Designing an antibody Fv against a DUF4160 domain-containing protein

The target is a DUF4160 domain-containing protein from Alphaproteobacteria.

Target sequence: MMTTVTQIGKIKISVYADDHNPPHFHVASPEAVAIVRIRDVVVIGGDEAHAHVKVAIEWAKRHRERIALVWIEMNG

Starting design, with VH and VL each numbered sequentially: VH: EVQLLQSGAELVRPGALVKLSCKASGFSITDILLHWVKQRPEQGLEWFGWISALLDLIIYDPKFQGKASITADTSSNTAYLQLSSLTSEDTAVYYCAGELFGKFKIEYWGQGTSVTVSS VL: DVLMTQTPLSLPVSLGDQASISCRSSQSLLSSFGINRLEWYLQKPGQSPKLLIYKASNRFSGVPDRFSGSGSGTDFTLKISRVEAEDLGVYYCFQGLHLPYTFGGGTKLEIK

Co-folded model of the target and the binder:
């Protein structure tokens, strides 16, 4: 089960309903994917250098609580 | 044995500050959503916040914003509740309670800490 | 805030009676994932609350099968098929869906 938290153009920020530590979200676009730790918005996998991932990280830093609450709703 | 053990009773003066502790044993504080619940004498239960140490996130009931400060220390496996600018309205038993992630139930309750604010 | 209204406020019973407690919420407690975020607790004098029912109808481990929960959305019921002395105390419903989370006002189950 997956929930899209937001979409910025073609860039999706999503949370999955699996209990994985550390809690993380997924960034996906046609050009790039990344896995990002929610606690500190640090890329833990994927293409950190890609522009789409950088855009997602900037948004996520401002909306970390929203992402975390979605994660808790699905995994908590 | 899995438990939440809370600090002892407090008798404090109005305007003072008190810091209560809630120590987890048998599990890591990072495994739970840790809730705080207030119960005034002869009254019902009132939820006022939770902390997730795992997500570094604290949520308060807006009515307790500025009154309560919730923190956690993973190295000591302990959550804390600080109450400031105490008045008689703060006289209550304060419970910490644990909800394991993925379980959707608050199954572990501390024994409660009595705070008495006397003039 | 979601208002949780319990009825009755006081429920005098004889041992062995069936008891029924109602909880109504001012907003639906059914999550987007189909889970009713409604819990029932019992608090005996001088004790911490103890979980009885979660997700509206799931009995917590160790809770006797004479306790049952039902309902969905805004209307929920806790039933005790045969009241025993250990069941006496104050029952609270609790919603864990809408922040801030809220308890009902309580129902005191006591001997006639």

Every structure and outcome here is a model's prediction, not an experimental measurement.

Round 1. Do L to P at VH position 54, D to Y at VH 56 and F to W at VL 33 improve complementarity with the target?

Result: No, predicted binding worsens. In the starting design, VH L54 in CDR-H2 rests on target P23, while VH D56 lies against target R39 and hydrogen-bonds to R64 through the backbone. VL F33 in CDR-L1 covers target M1, E73 and M74. The variant cannot be placed reliably, so no single change can be blamed.

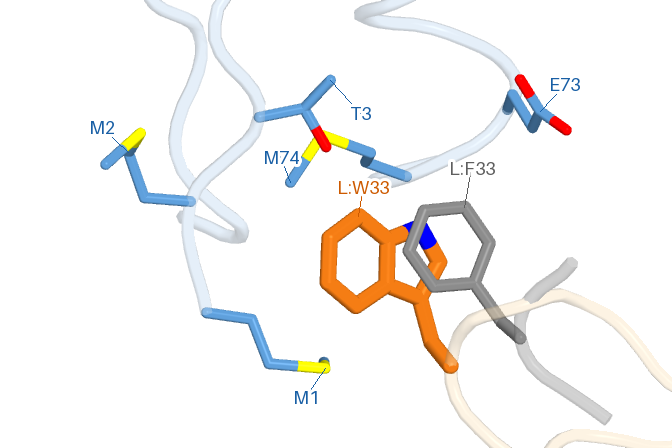
F to W at VL 33 beside target M1, T3, E73 and M74, with the old side chain gray, the new one orange and the target's residues blue. Dashes in these pictures mark polar contacts in a single prediction; the description keeps to bonds found in a majority of the models.

Round 2. Is L to V at VH position 57 an improvement over the running best, still the starting design?

Result: No, it is a predicted step backward. This CDR-H2 leucine leans on E65 in a target helix. Valine is shorter and may not reach as well, though no dependable binding pose emerges to confirm that.

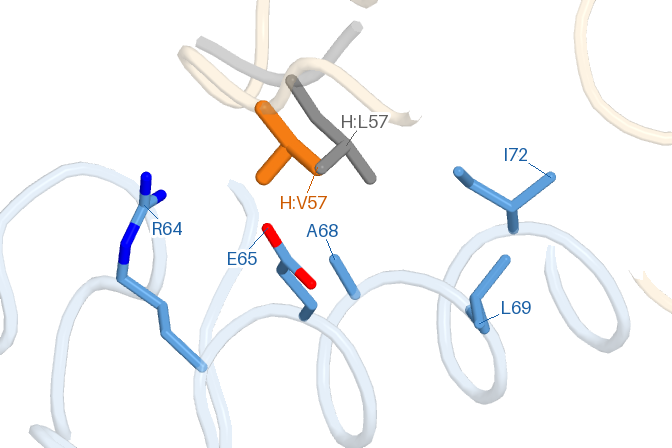
L to V at VH 57, with target R64, E65, A68 and L69.

Round 3. Is a variant with L to M at VH position 33, L to R at VH 54 and L to M at VH 55 likely to gain or lose affinity?

Result: It is predicted to lose affinity. VH L33 in CDR-H1 touches target I72, and VH L55 nestles among target P23, I38, A68, W71 and I72. Flexible methionines may fit these greasy surfaces less snugly, and arginine brings positive charge near target R39, but the variant's placement is too uncertain to tell.

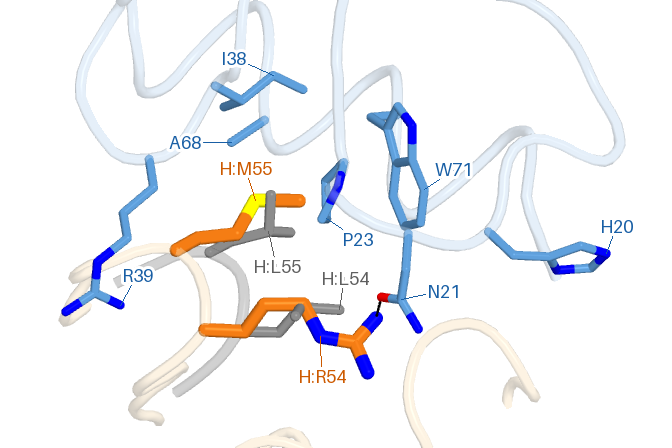
L to M at VH 55 and L to R at VH 54, with target P23, I38, R39, A68 and W71.

Round 4. Is binding preserved with F to T at VH position 104?

Result: Yes, predicted binding is essentially preserved. This CDR-H3 phenylalanine lies against G76, the last residue of the target sequence, which threonine only grazes. The ring apparently contributes little. With nothing gained, phenylalanine stays.

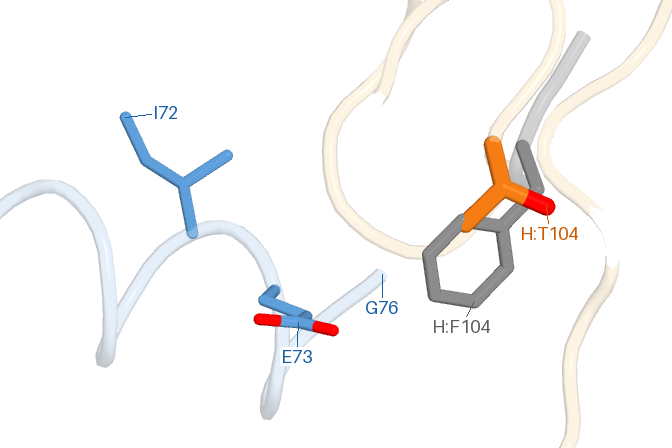
F to T at VH 104, with target I72, E73 and G76.

Round 5. Could you tell me whether L to I at VH position 54, L to Y at VH 57 and G to E at VH 102 lose or gain affinity?

Result: Together they lose predicted affinity. Besides reshaping the contacts with target P23 and E65, the variant replaces a CDR-H3 glycine whose backbone hydrogen-bonds to that of target N75 and G76. A glutamate might crowd that close approach, but with three changes and no trustworthy pose, the cause stays open.

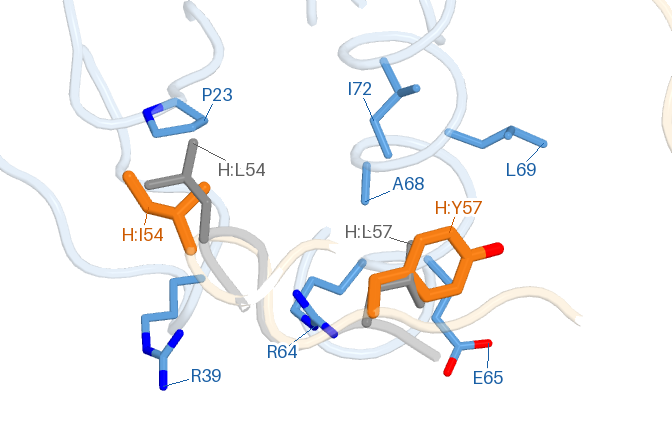
L to Y at VH 57 and L to I at VH 54, with target P23, R39, E65 and L69.

Round 6. Does D to E at VH position 56 improve complementarity?

Result: No, computed binding worsens, and the model cannot settle on a pose. The aspartate sits by two target arginines, R39 and R64. Glutamate keeps the charge and adds one carbon, which suggests that length matters here and charge alone is not enough.

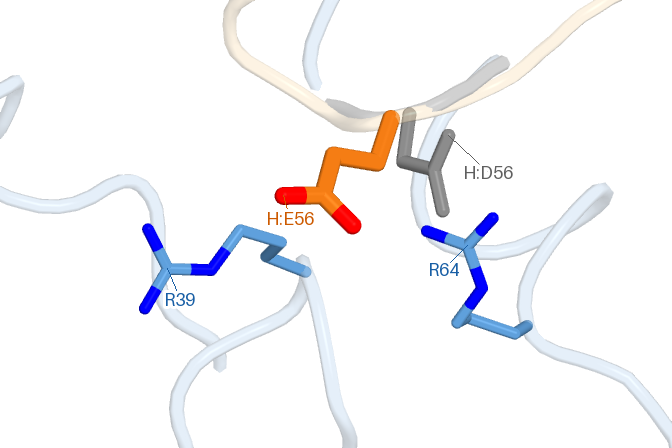
D to E at VH 56, with target R39 and R64.

Round 7. Is S to R at VL position 32 an improvement over the running best?

Result: Yes, a large predicted improvement. The CDR-L1 serine offers a hydrogen bond to E73 in a target helix. Arginine lies along that glutamate and forms a salt bridge with it. VL F33 also picks up target T3, and VL L97 reaches E73. Pairing the charges probably helps seat the whole VL side of the interface. This variant becomes the running best.

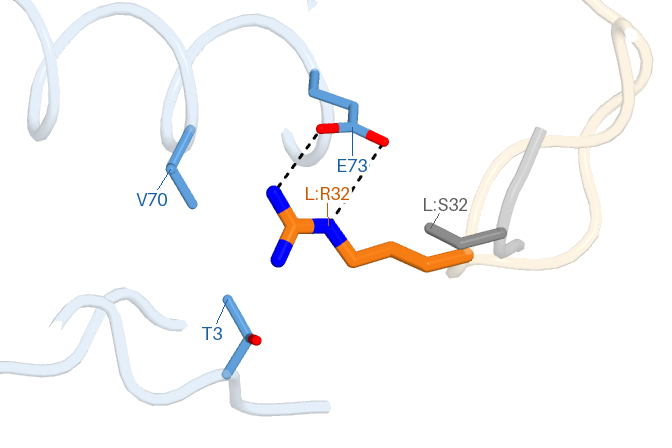
S to R at VL 32, with target T3, V70 and E73.

Round 8. Are L to E at VH position 33, L to T at VH 57 and F to I at VH 101 likely to gain or lose affinity?

Result: A large loss is predicted. VH E33 still meets target I72, putting a charge against a hydrophobic side chain. VH T57 keeps target E65, adds A68 and hydrogen-bonds to R64. In CDR-H3, VH I101 touches target I72, whereas the phenylalanine lay on W71, and VH G102 loses its backbone bond to N75. The new contacts apparently cannot offset the misplaced charge and lost ring, though their separate costs are unknown.

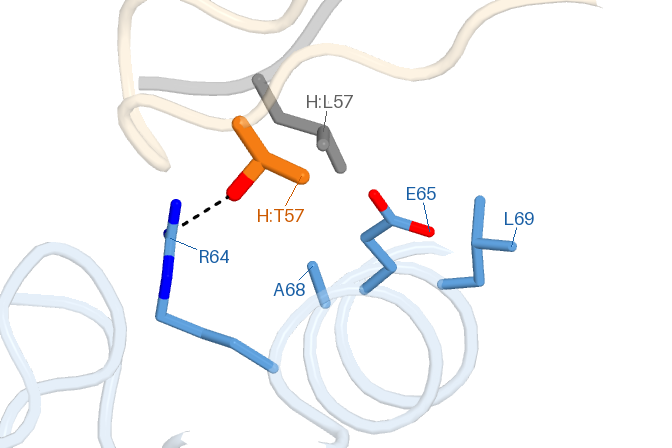
L to T at VH 57, with target R64, E65, A68 and L69.

Round 9. Is binding preserved with L to Y at VH position 54, I to V at VH 59 and L to F at VL 99?

Result: No, predicted binding is greatly reduced. VH Y54 spreads from target P23 onto P22 and R39, while VH D56 loses R39 and VH L55 loses A68. Shortening VH 59 gives up target E65 and most of the contact with L69, which VL 99 touches as either residue. The tyrosine may be displacing its neighbors, but it is not tested alone.

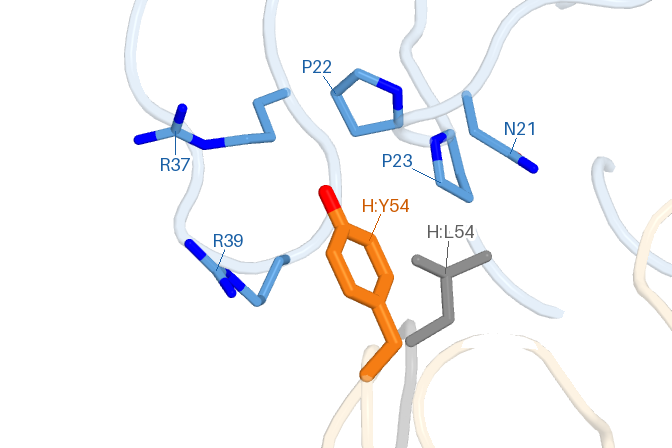
L to Y at VH 54, with target P22, P23 and R39.

Round 10. Would you say that L to I at VH position 33, F to Y at VH 101 and S to W at VL 31 lose or gain affinity?

Result: They lose affinity in the prediction. VH I33 only brushes target I72, and VH Y101 stays on W71. VL W31 presses on target E73, which the serine hardly reached, while VL R32 stops lying along it. VH I59 also loses target E65 and L69. Crowding at E73 and looser packing at I72 are both plausible causes.

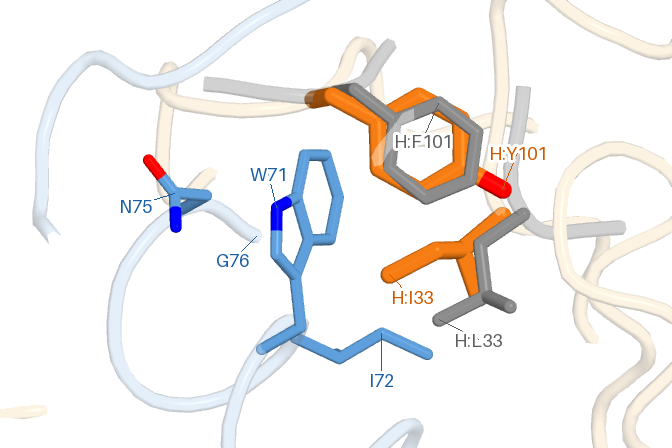
F to Y at VH 101 and L to I at VH 33, with target W71, I72, N75 and G76.

Round 11. Does F to Y at VH position 101, on its own, improve complementarity?

Result: Yes, predicted binding improves, and the change is carried forward. Tyrosine keeps an aromatic ring on target W71 and also reaches I72, perhaps covering the helix face more fully. The loss in round 10 therefore probably comes from the accompanying changes.

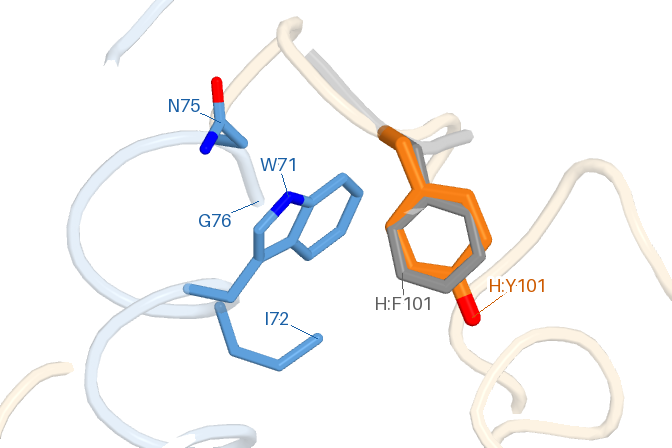
F to Y at VH 101, with target W71, I72, N75 and G76.

Round 12. Is a variant with L to F at VH position 33, L to F at VH 100 and F to H at VL 33 an improvement over the running best?

Result: No, it is a long step backward in the prediction. VH F33 keeps target I72 and adds G76, while VH 100 goes from grazing G76 to no lasting contact. VL H33 keeps target M1 and M74 and adds A17, but lets go of T3 and E73. CDR-H2 also loses contacts with target A68 and L69. A polar histidine may suit the methionines poorly, or the added VH bulk may shift the helix.

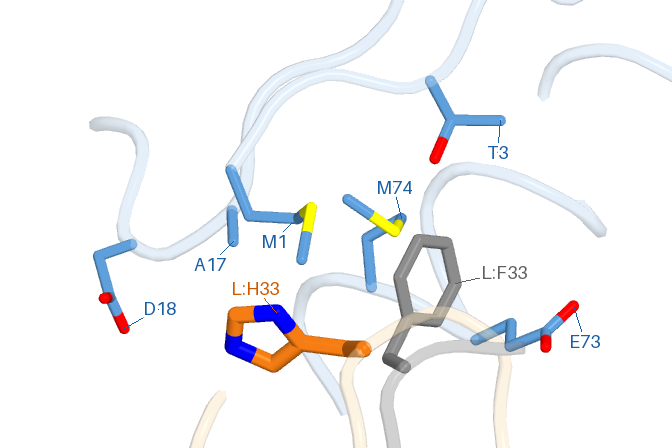
F to H at VL 33, with target M1, T3, A17, E73 and M74.

Round 13. Is L to K at VH position 57 likely to gain or lose affinity?

Result: It is expected to lose a great deal, and no reliable pose remains. Lysine could in principle pair with target E65, but R64 and the hydrophobic A68 and L69 are also close. Since valine also loses ground here, the site seems to want leucine's combination of reach and nonpolar surface.

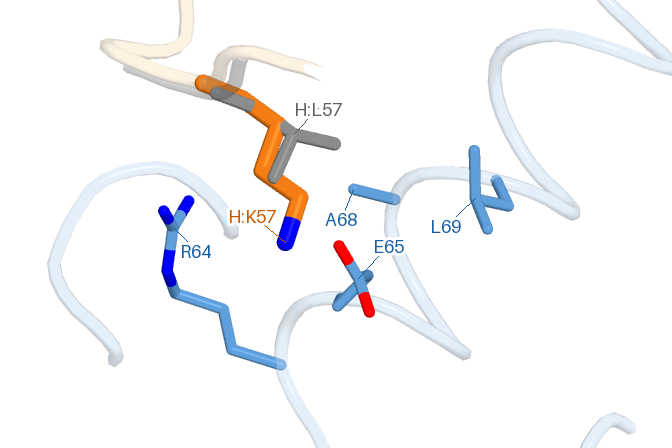
L to K at VH 57, laid onto the earlier design's pose, with target R64, E65, A68 and L69.

Round 14. Is binding preserved with L to W at VH position 55?

Result: No, modelled binding falls sharply. Tryptophan touches the same target residues as leucine, P23, I38, A68, W71 and I72, and keeps the backbone bond to R64. However, VH L33 loses target I72, and VH A53 and D56 both lose R39. The large ring probably holds its neighbors away from the target.

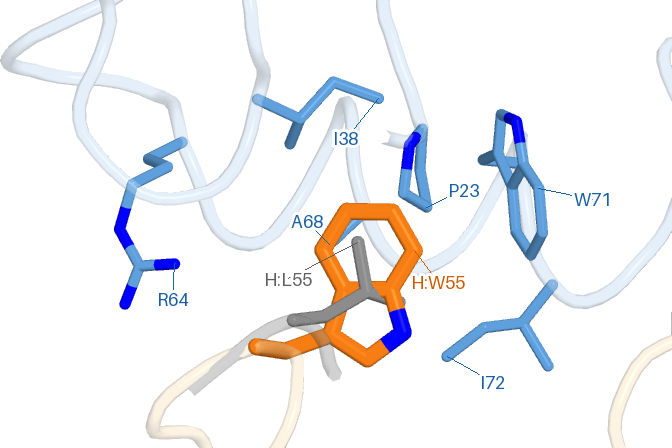
L to W at VH 55, with target P23, I38, R64, A68, W71 and I72.

Round 15. Can you tell me whether L to Q at VH position 55 loses or gains affinity?

Result: It loses predicted affinity by a wide margin. Glutamine also keeps the leucine's contacts, but sets a polar amide in a hydrophobic pocket, where shedding water is likely costly. VH L33 again loses target I72, and VH I59 loses E65. The pocket appears to select for both size and chemistry.

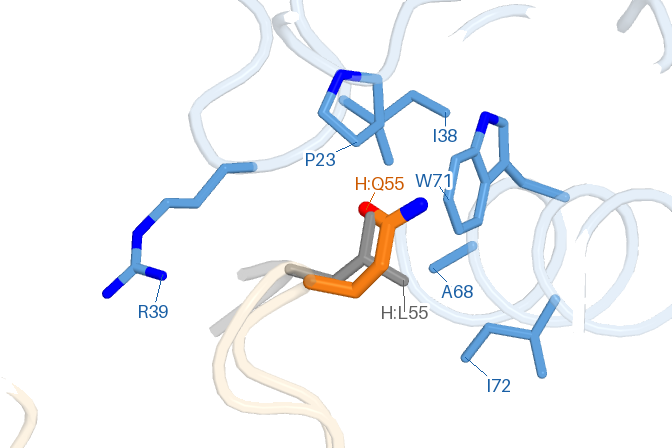
L to Q at VH 55, with target P23, I38, A68, W71 and I72.

Round 16. Do W to F at VH position 50, E to Q at VH 99 and L to Q at VH 100 improve complementarity?

Result: Yes, computed binding improves, and all three are carried forward. The smaller ring at VH 50 rests on target I72, where tryptophan rested on L69. VH 99 and 100 only skim target G76 before and after, but VH G102 and K103 gain backbone hydrogen bonds to it. Less bulk and one less negative charge may let CDR-H3 settle against the target's C-terminus, although no single change can take the credit.

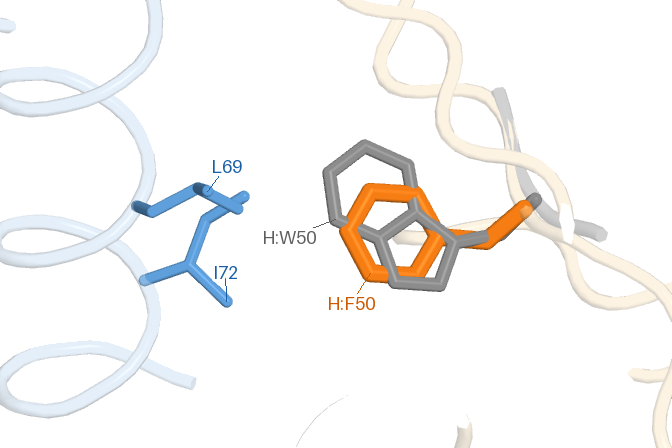
W to F at VH 50, with target L69 and I72.

Round 17. Is F to H at VH position 104 an improvement over the running best?

Result: No, it is predicted to be on par, so phenylalanine stays. That ring now lies on target M74, N75 and G76. Histidine trades some of this packing for hydrogen bonds to the backbone of M74 and G76, and both residues bond to G76 through their own backbone. The exchange appears even.

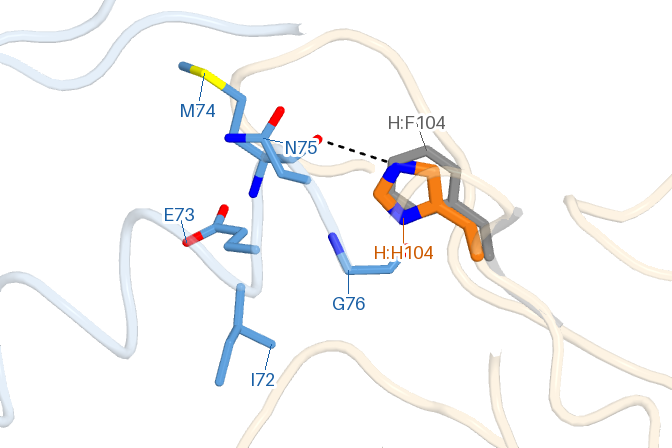
F to H at VH 104, with target E73, M74, N75 and G76.

The best design overall comes from round 16 and is predicted to bind far better than the start, with a confidently modelled interface. It carries S to R at VL 32, W to F at VH 50, E to Q at VH 99, L to Q at VH 100 and F to Y at VH 101.

Final design: VH: EVQLLQSGAELVRPGALVKLSCKASGFSITDILLHWVKQRPEQGLEWFGFISALLDLIIYDPKFQGKASITADTSSNTAYLQLSSLTSEDTAVYYCAGQQYGKFKIEYWGQGTSVTVSS VL: DVLMTQTPLSLPVSLGDQASISCRSSQSLLSRFGINRLEWYLQKPGQSPKLLIYKASNRFSGVPDRFSGSGSGTDFTLKISRVEAEDLGVYYCFQGLHLPYTFGGGTKLEIK

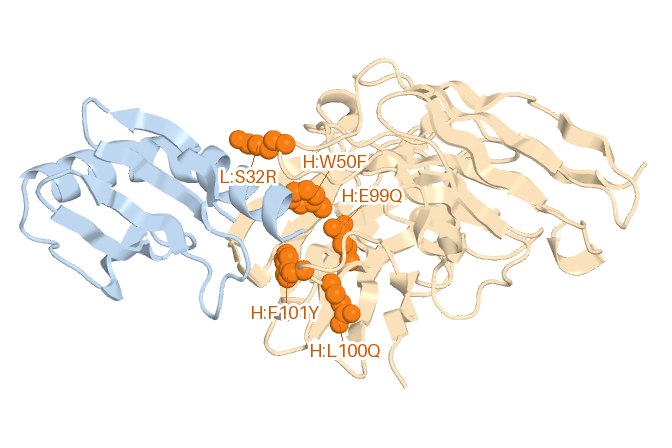
The whole final complex, with the target pale blue, the binder pale orange and the side chains that differ from the start as orange spheres.

So what does this target want? The predictions favor a binder that covers the helical stretch from R64 to N75 with well-fitted hydrophobic side chains and meets E73 with a positive charge, supplied by arginine at VL 32. They favor leucine at VH 55 in the pocket lined by target P23, I38, A68, W71 and I72, leucine at VH 57 against E65 and L69, aspartate at VH 56 beside R39, and tyrosine at VH 101 on W71. Backbone bonds from CDR-H3 hold target N75 and G76, where VH 104 tolerates threonine or histidine. With less certainty, since these change only in groups, the predictions support leucine at VH 33 and phenylalanine at VH 50 on target I72, leucine at VH 54 on P23, glycine at VH 102, and phenylalanine at VL 33 over M1 and M74. They disfavor a bulky or polar residue at VH 55, a longer acid at VH 56, and a shorter or charged side chain at VH 57.